A leucine on a surface loop, with a valine nearby and a helix bearing an aspartate and two alanines alongside, marks this site on 2-amino-4-hydroxy-6-hydroxymethyldihydropteridine pyrophosphokinase from Alphaproteobacteria. The binder is a 73-residue helical miniprotein. All structures and binding effects here are computed, not measured.

Target: MNRTSILIGIGANLSPDGYATPREGCEAAIASLADLGIDVVAVSPWYETAPVPVSDQPWFNNAVIAATTSMSAADALAALHRVEARFGRIRTVRNAARVLDLDLLDYGGLTYDDDNISIPHPRLHERAFVLLPMRDVAPGYSHPVSGLGIDDLIAALPGDQQIRKAD

Starting binder: MTPEEFERYLAYLERKLGEATDEDMQEFLRYILRNARTSPSARLLLEAFARMNPAPQLGVAQRFVAQEEAAAQ

The predicted pose of the binder on its target:
């Protein structure tokens, strides 16, 4: 079987139904990945990040997951969407924005850019809440379009992003 | 970048190329000036370069040239 290394971004600032904290929801979502054909290799430290644009919303909890899968990029993305649907609902908020986001950040270092799949996300290189935890689990990452390594991407981050490592 | 900021920065890079003495920086800046309007790779490199201080800028130029030479082998 051919296994592909993937990177997944996870973020939440609200608790899904049945969980006391956003972090607990994220941990349950991560634990569910194996049943969908995504084998987790490592999870970065958690980071806390301010909402953008600045608002009274709670800060986000963000991490990056290193994993492997034998699924195609399209099937892996579909699996992530199923987890988002399962853990992204708040019973009391109709048509609410998703509580928990899962993003396919990298699939075997390949580029996908069509109507259904955009890997890497066009703004990944601008987001500290992606790049900082990505460095923790994938220090050898290179952006597939620019060729820049993770340290250069971090050095080129736009300023003024409020982020801290959680303990 | 707005289109206007982008074109101003390209004009700035033309001046920077004329002043550069480092061969890797020269090769990098020539690549950017030739390709940034049409190549997503060159555009992302330009935007990252624009946000860096001079020492990281030199590092990026050196790594870019090294990567291009390795790919050619």
């Amino acid at each position: 079987m051919n296994r592909t290394s993937i990177l997944i971004g996870i973020g939440a600032n609200l608790s899904p139904d049945g969980y006391a904290t956003p972090r607990e929801g994220c941990e349950a979502a991560i634990a569910s990945l194996a049943d969908l054909g995504i084998d987790v290799v490592a999870v970065s430290p958690w980071y806390e990040t301010a909402p953008v644009p600045v608002s009274d919303q709670p800060w986000f909890n963000n991490a990056v997951i290193a994993a492997t899968t034998s699924m195609s990029a399209a099937d892996a993305l579909a699996a992530l969407h199923r987890v988002e649907a399962r853990f992204g609902r708040i019973r009391t908020v109709r048509n609410a924005a998703r509580v928990l986001d899962l993003d396919l950040l990298d699939y075997g270092g390949l580029t996908y850019d069509d109507d259904n799949i955009s890997i890497p996300h066009p703004r990944l290189h601008e987001r500290a809440f992606v790049l900082l935890p990505m460095r923790d689990v994938a220090p050898g990452y290179s952006h597939p379009v620019s060729g820049l390594g993770i340290d250069d991407l971090i050095a080129a981050l736009p300023g003024d992003q409020q982020i801290r490592k959680a303990d | 970048m707005t289109p206007e900021e982008f074109e101003r920065y390209l004009a700035y890079l033309e001046r920077k190329l004329g002043e550069a003495t480092d061969e890797d920086m020269q090769e990098f800046l020539r690549y950017i000036l030739r390709n940034a309007r049409t190549s997503p790779s060159a555009r992302l490199l330009l935007e990252a370069f624009a946000r860096m201080n001079p020492a990281p800028q030199l590092g990026v130029a050196q790594r870019f040239v090294a990567q291009e030479e390795a790919a050619a082998q």

On binder helix 3, Ser41, Leu44 and Leu45 cover target Val145, Ser146 and Leu148, while Arg51 meets target Ala156 and Pro158. Binder Met52, in the following loop, and Val60 and Arg63, on helix 4, gather around target Asp152. Each variant is made from and compared with the baseline, the best design so far.

Does Leu45→Phe + Met52→Lys give a stronger binder, a weaker binder, or no change?

Prediction: A much weaker binder. In the baseline, Leu45 rests on target Leu148, and Met52 lies across target Asp152, Ala155 and Ala156. The variant cannot be placed reliably on the target. A bulky ring or a charge beside the alanines could be responsible, but the edits are not separated.

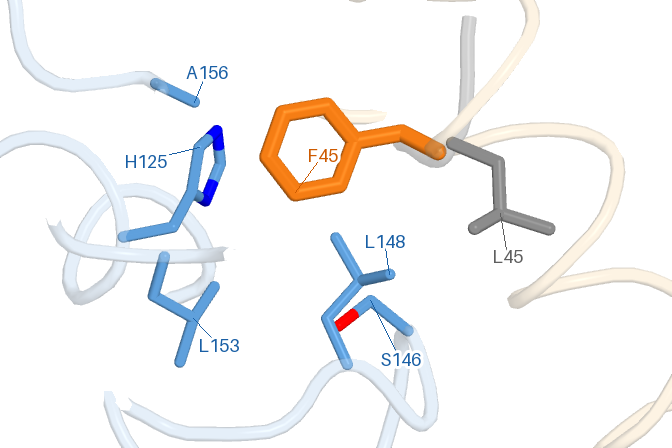
Leu45→Phe near target Ser146 and Leu148, with the old side chain gray, the new one orange and target residues blue. In every panel, a dashed line is a polar contact in that particular model; the description keeps to bonds found in a majority of the models.

Following Ala48→Gln + Arg51→Leu, how does binding compare with the baseline?

Prediction: It is far worse. Binder Ala48 only grazes target Leu148 and Ala156, while Arg51 hydrogen-bonds to the Ala156 backbone. No dependable arrangement emerges after the edits. Glutamine may need too much room, and a leucine side chain cannot donate a hydrogen bond.

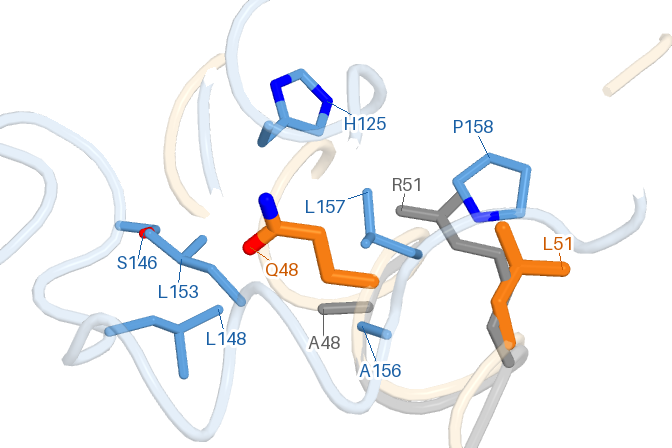
Ala48→Gln + Arg51→Leu, overlaid on the baseline pose, near target Leu148, Ala156 and Pro158.

If the Val60→Met variant were built, would it beat the baseline?

Prediction: Probably not; it would fall far short. Binder Val60 sits against target Leu148 and Asp152, and with methionine the docking becomes uncertain. Both side chains are nonpolar, so length or shape is the likelier problem.

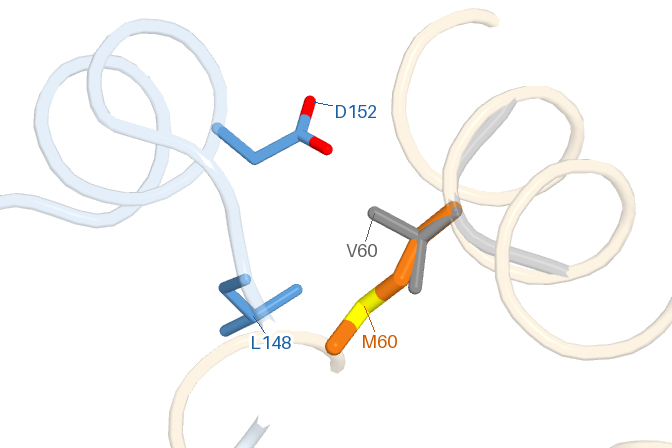
Val60→Met, overlaid on the baseline pose, beside target Leu148 and Asp152.

Does the Val60→Lys variant bind more tightly than the baseline?

Prediction: No; binding is expected to be much weaker. Lysine could in principle pair with target Asp152, yet no convincing complex forms. Together with the methionine result, this suggests that compact valine fits beside target Leu148 better than a long chain does.

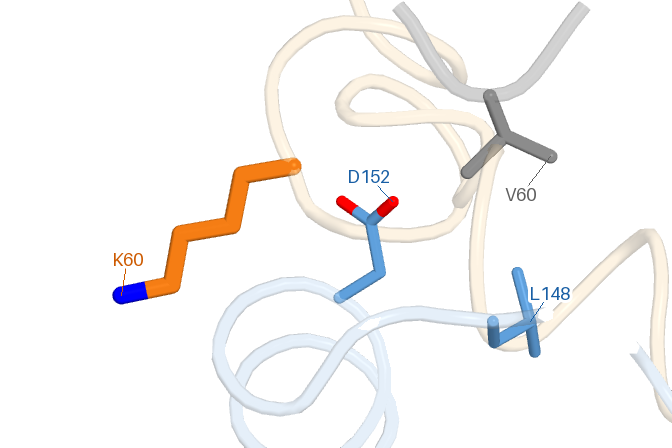
Val60→Lys, overlaid on the baseline pose, beside target Leu148 and Asp152.

How would Pro40→Val + Arg51→Leu change the interaction?

Prediction: It would weaken it greatly. Binder Pro40 just brushes target Val145, whereas Arg51 lies against target Ala156 and Pro158. The variant has no clear placement. Suspicion falls on Arg51→Leu, common to two poor variants, though it is not tested alone.

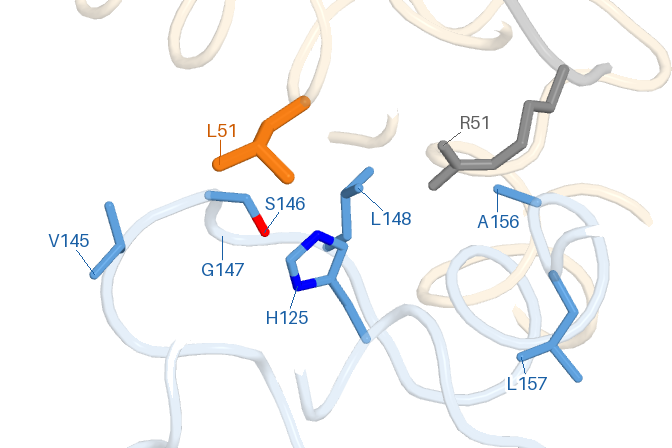
Arg51→Leu, overlaid on the baseline pose, near target His125 and Ala156.

Is the binder improved by Pro40→Phe?

Prediction: It appears not; modelled binding worsens sharply. Proline's slight contact with target Val145 gives way to an unresolved interface. A large aromatic ring may be hard to accommodate at this end of binder helix 3.

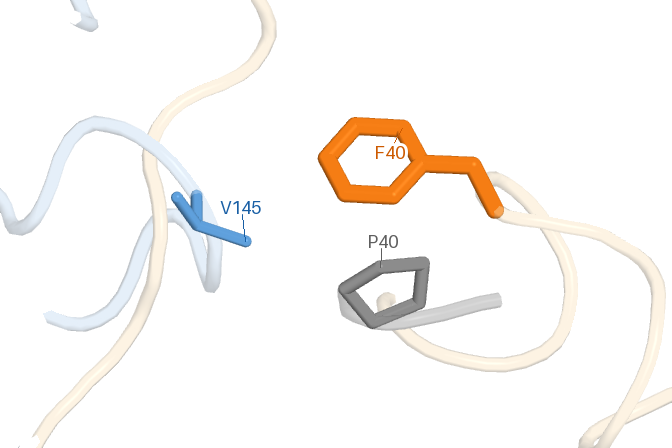
Pro40→Phe, overlaid on the baseline pose, beside target Val145.

Where does Leu45→Phe + Glu47→Arg belong: stronger binder, weaker binder, or no change?

Prediction: Weaker binder, by a wide margin. Binder Leu45 contacts target Leu148, while Glu47 has no consistent partner, and the edited binder finds no reliable position. Phenylalanine is again a suspect, although the charge reversal may also contribute.

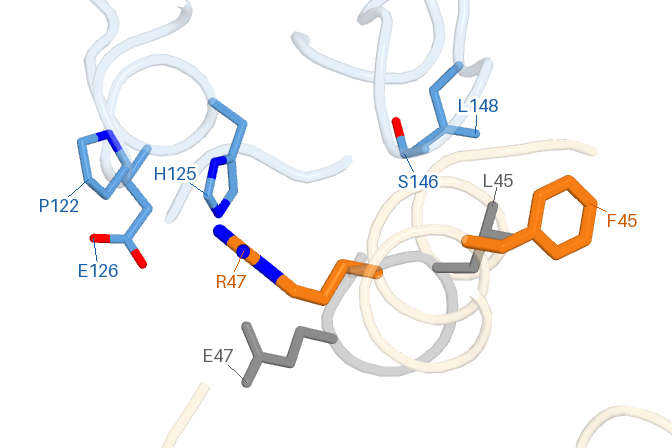
Leu45→Phe + Glu47→Arg, overlaid on the baseline pose, near target His125, Glu126 and Leu148.

After Leu45→Tyr, how does the binder compare with the baseline?

Prediction: It binds far worse. Replacing only the leucine that meets target Leu148 is enough to leave the docking in doubt. The target loop seems to suit an aliphatic side chain better than a broad, rigid ring.

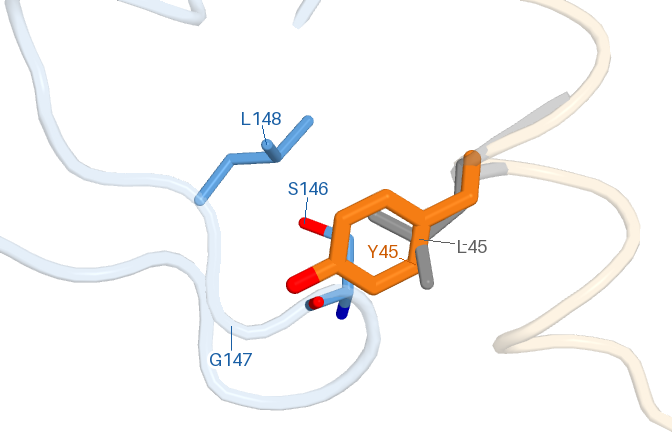
Leu45→Tyr, overlaid on the baseline pose, beside target Ser146, Gly147 and Leu148.

Would a binder built with Pro40→Leu + Glu69→Arg outdo the baseline?

Prediction: Most likely, yes, and by a lot. Binder Leu40 settles against target Val145, which proline only skims. Binder position 69 has no lasting target contact before or after. The gain could come from added packing, from removing proline's backbone constraint, or indirectly from the charge change. Both edits enter the baseline.

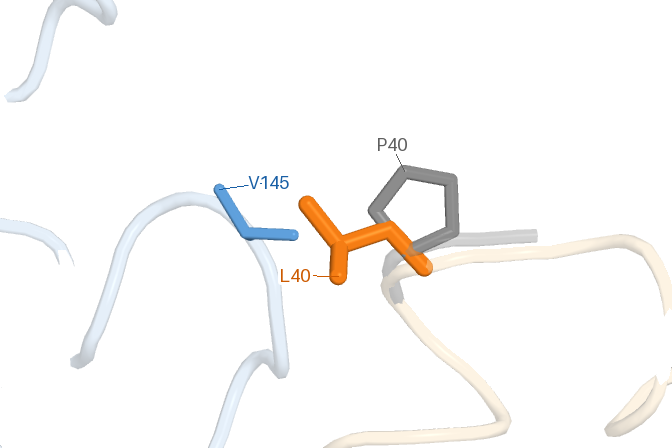
Pro40→Leu beside target Val145.

Does Leu40→Val + Ala48→Glu make binding tighter?

Prediction: No; computed binding is much weaker. The baseline has Leu40 on target Val145 and Ala48 close to target Leu148 and Ala156, but the variant yields no trustworthy complex. Placing a carboxylate between those nonpolar residues is plausibly costly, though the valine edit accompanies it.

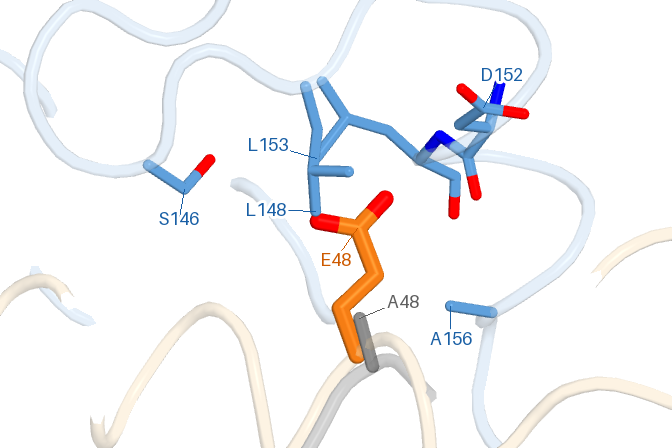
Ala48→Glu, overlaid on the baseline pose, near target Leu148, Asp152 and Ala156.

What would Ala48→Ser + Ala50→Val do to the interaction?

Prediction: It would weaken it greatly. Binder Ser48 keeps alanine's faint contacts and also grazes target His125, while position 50 has no regular partner in either form. Elsewhere, binder Leu44 leaves target Ser146, and Arg51 loses both its hydrogen bond and its packing with target Ala156. Either edit might shift how helix 3 sits.

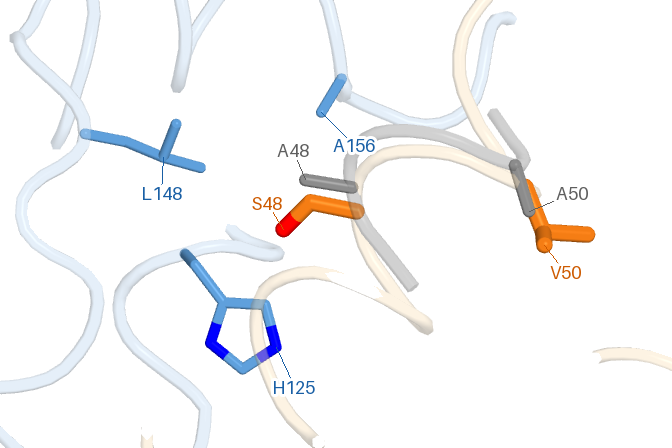
Ala48→Ser + Ala50→Val with target His125, Leu148 and Ala156.

Is Met52→Phe + Val60→Met an improvement?

Prediction: It appears not; binding is expected to worsen greatly. The binder leaves the patch around target Asp152 for another surface. Its Phe52 meets target Ser5, Ile6, Leu7, Ala66 and Ala138, with a backbone-to-backbone hydrogen bond to Gly140, while its Met60 skims target Val40, Val41 and Val43. These new contacts may simply reflect a poor fit at the original site.

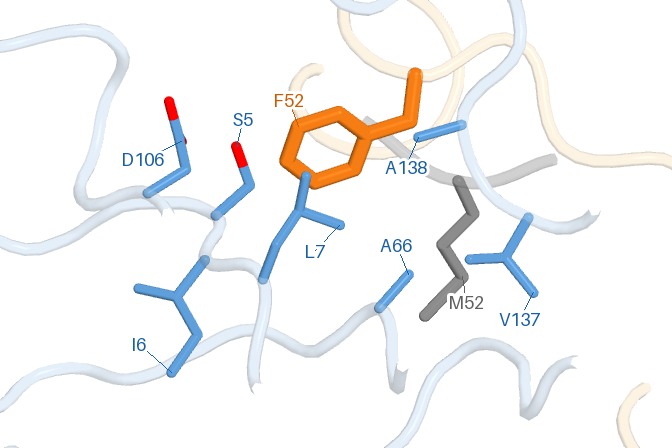
Met52→Phe, with the baseline binder overlaid, near target Ser5, Ile6, Leu7, Ala66 and Ala138.

Which describes Leu45→Met: stronger binder, weaker binder, or no change?

Prediction: No appreciable change. Binder Met45 keeps leucine's contact with target Leu148 but gives up Ser146, and binder Pro56 gains contact with target Ala155. Flexible methionine seems to fit more easily than a ring. The baseline keeps leucine.

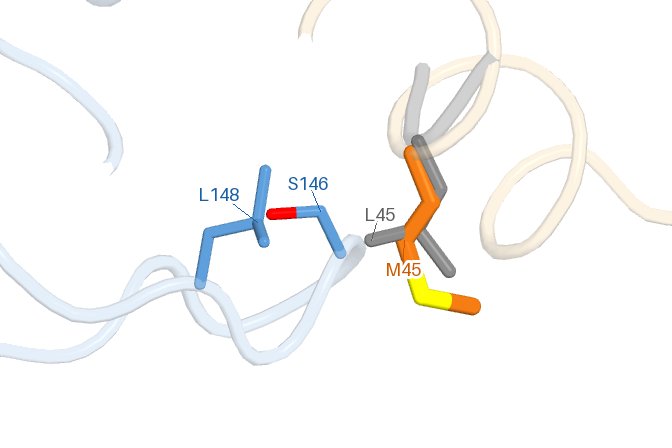
Leu45→Met beside target Ser146 and Leu148.

Does the Ser41→Arg variant hold the target more tightly than the baseline?

Prediction: Yes, it is expected to bind much more tightly. In the baseline, Ser41 touches target Val145 and hydrogen-bonds to its backbone. Arg41 gives up that bond but lies along both Val145 and Ser146. It forms no salt bridge, so its longer reach over the loop may be what helps. The edit joins the baseline.

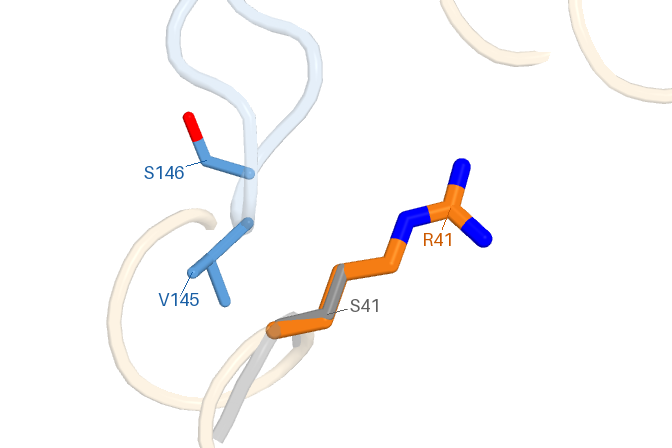
Ser41→Arg beside target Val145 and Ser146.

How would Leu45→Tyr affect the interaction on this baseline?

Prediction: It would weaken it severely. Binder Leu45 rests on target Ser146 and Leu148, whereas Tyr45 ends up against target Asp39 and Val41 in a different docking arrangement. The edits carried forward apparently make no room for a ring here.

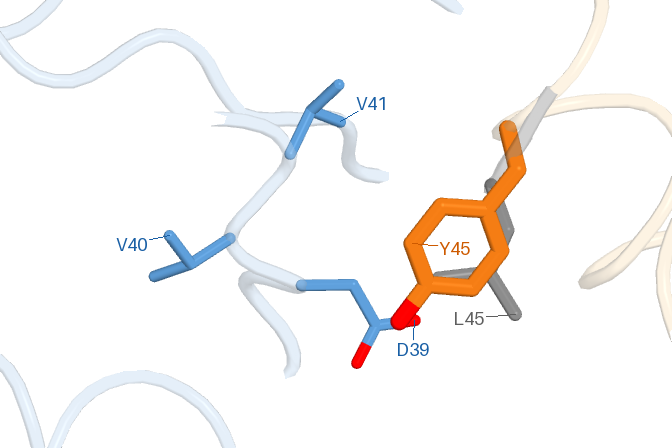
Leu45→Tyr, with the baseline binder overlaid, near target Asp39, Val40 and Val41.

Does Arg51→Ser + Met52→Leu improve the binder?

Prediction: It appears not; modelled binding falls steeply. In this baseline, Arg51 forms a salt bridge with target Glu126, hydrogen-bonds to the Ala156 backbone and lies against Ala156 and Pro158. Serine retains only the Ala156 packing. Binder Leu52 keeps target Ala155 and Ala156 but loses Asp152. Both replacements plausibly lack reach, and new packing between binder Gln67 and target Gly147 does not compensate.

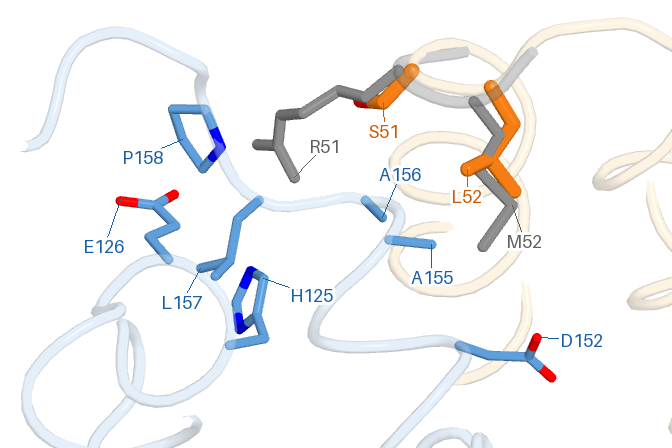
Arg51→Ser + Met52→Leu near target Glu126, Asp152, Ala156 and Pro158.

Should Leu40→Val + Ala48→Leu be classed as stronger, weaker, or unchanged?

Prediction: Much weaker. Binder Val40 scarcely reaches target Val145, while Leu48 presses against target His125, Leu148 and Ala156, where alanine makes little contact. Binder Pro56 gains target Ala155, but Met52 loses it, and binder Arg41 loses target Ser146. The larger residue at 48 may act as a wedge, displacing its neighbors.

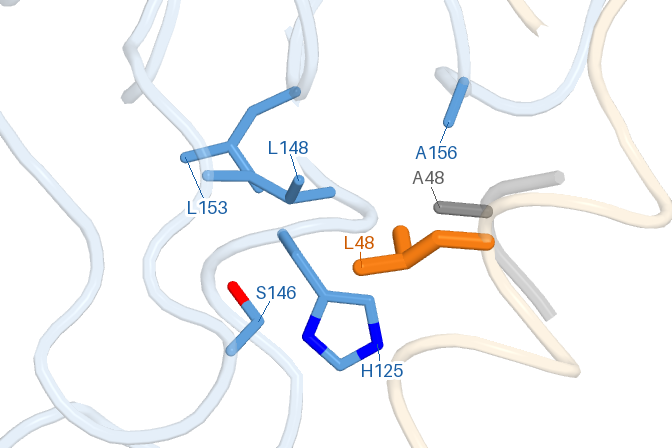
Ala48→Leu among target His125, Leu148 and Ala156.

With Arg41 in the binder, how does Leu45→Met compare with the baseline?

Prediction: It binds worse. Methionine now only grazes target Ser146 and Leu148, both of which leucine covers, although binder Pro56 again gains target Ala155. The looser contact with Leu148 may explain why an edit that is neutral on the earlier baseline has a cost here.

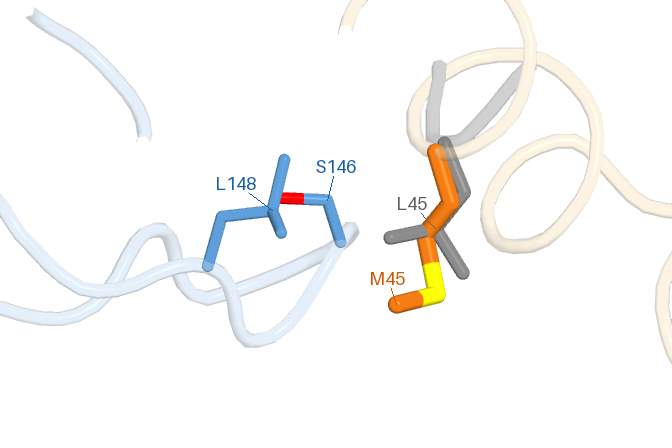
Leu45→Met next to target Ser146 and Leu148.

If built, would the Leu40→Val variant beat the baseline?

Prediction: Probably not; they would be about even. Valine makes less contact with target Val145. Binder Arg41 and Leu45 lose target Ser146, and Arg51 loses its hydrogen bond to target Ala156, while binder Glu47 gains one to target His125. The contacts do not readily explain the tie. It does, however, point to Ala48→Leu as the damaging edit when the two are paired on this same baseline. Leu40 stays.

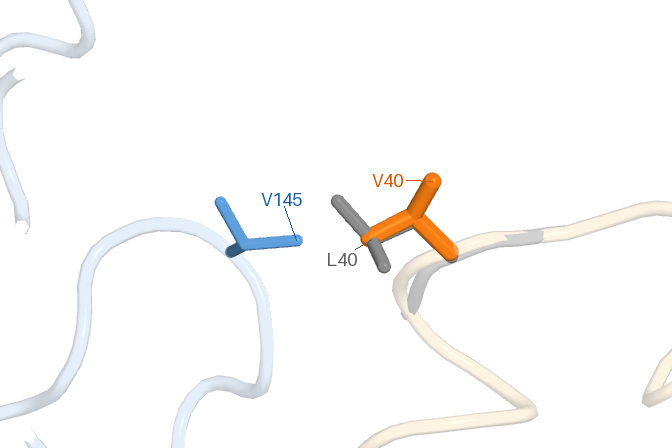
Leu40→Val beside target Val145.

The best design overall carries Pro40→Leu + Ser41→Arg + Glu69→Arg. It has a confidently modelled interface and is predicted to bind far better than the start.

Final binder: MTPEEFERYLAYLERKLGEATDEDMQEFLRYILRNARTSLRARLLLEAFARMNPAPQLGVAQRFVAQERAAAQ

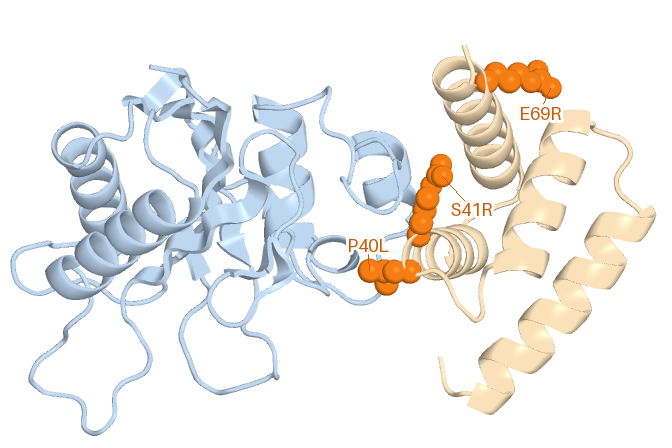
The whole final complex, with the target pale blue, the binder pale orange and the side chains that differ from the start as orange spheres.

The predictions favor a binder that covers the target loop from Val145 to Leu148 with nonaromatic side chains. Binder position 40 takes leucine or valine, position 41 does much better with arginine than serine, and leucines at 44 and 45 complete the cover. Methionine at 45 is at best an even trade.

Around the target helix, the favored binder has Arg51 reaching target Glu126 and the Ala156 backbone, Met52 spanning target Asp152, Ala155 and Ala156, and compact Val60 beside target Leu148. Binder Arg63 forms a salt bridge with target Asp152, and Gln67 hydrogen-bonds to the backbone of target Gly147, although these two, like Leu44, are never varied. The contribution of binder Arg69 is unresolved.

The predictions argue against aromatic rings at binder positions 40 and 45 and long side chains at 60. On the less direct evidence of paired edits, they also favor leaving Arg51 and Met52 intact and keeping position 48 as small and nonpolar as alanine.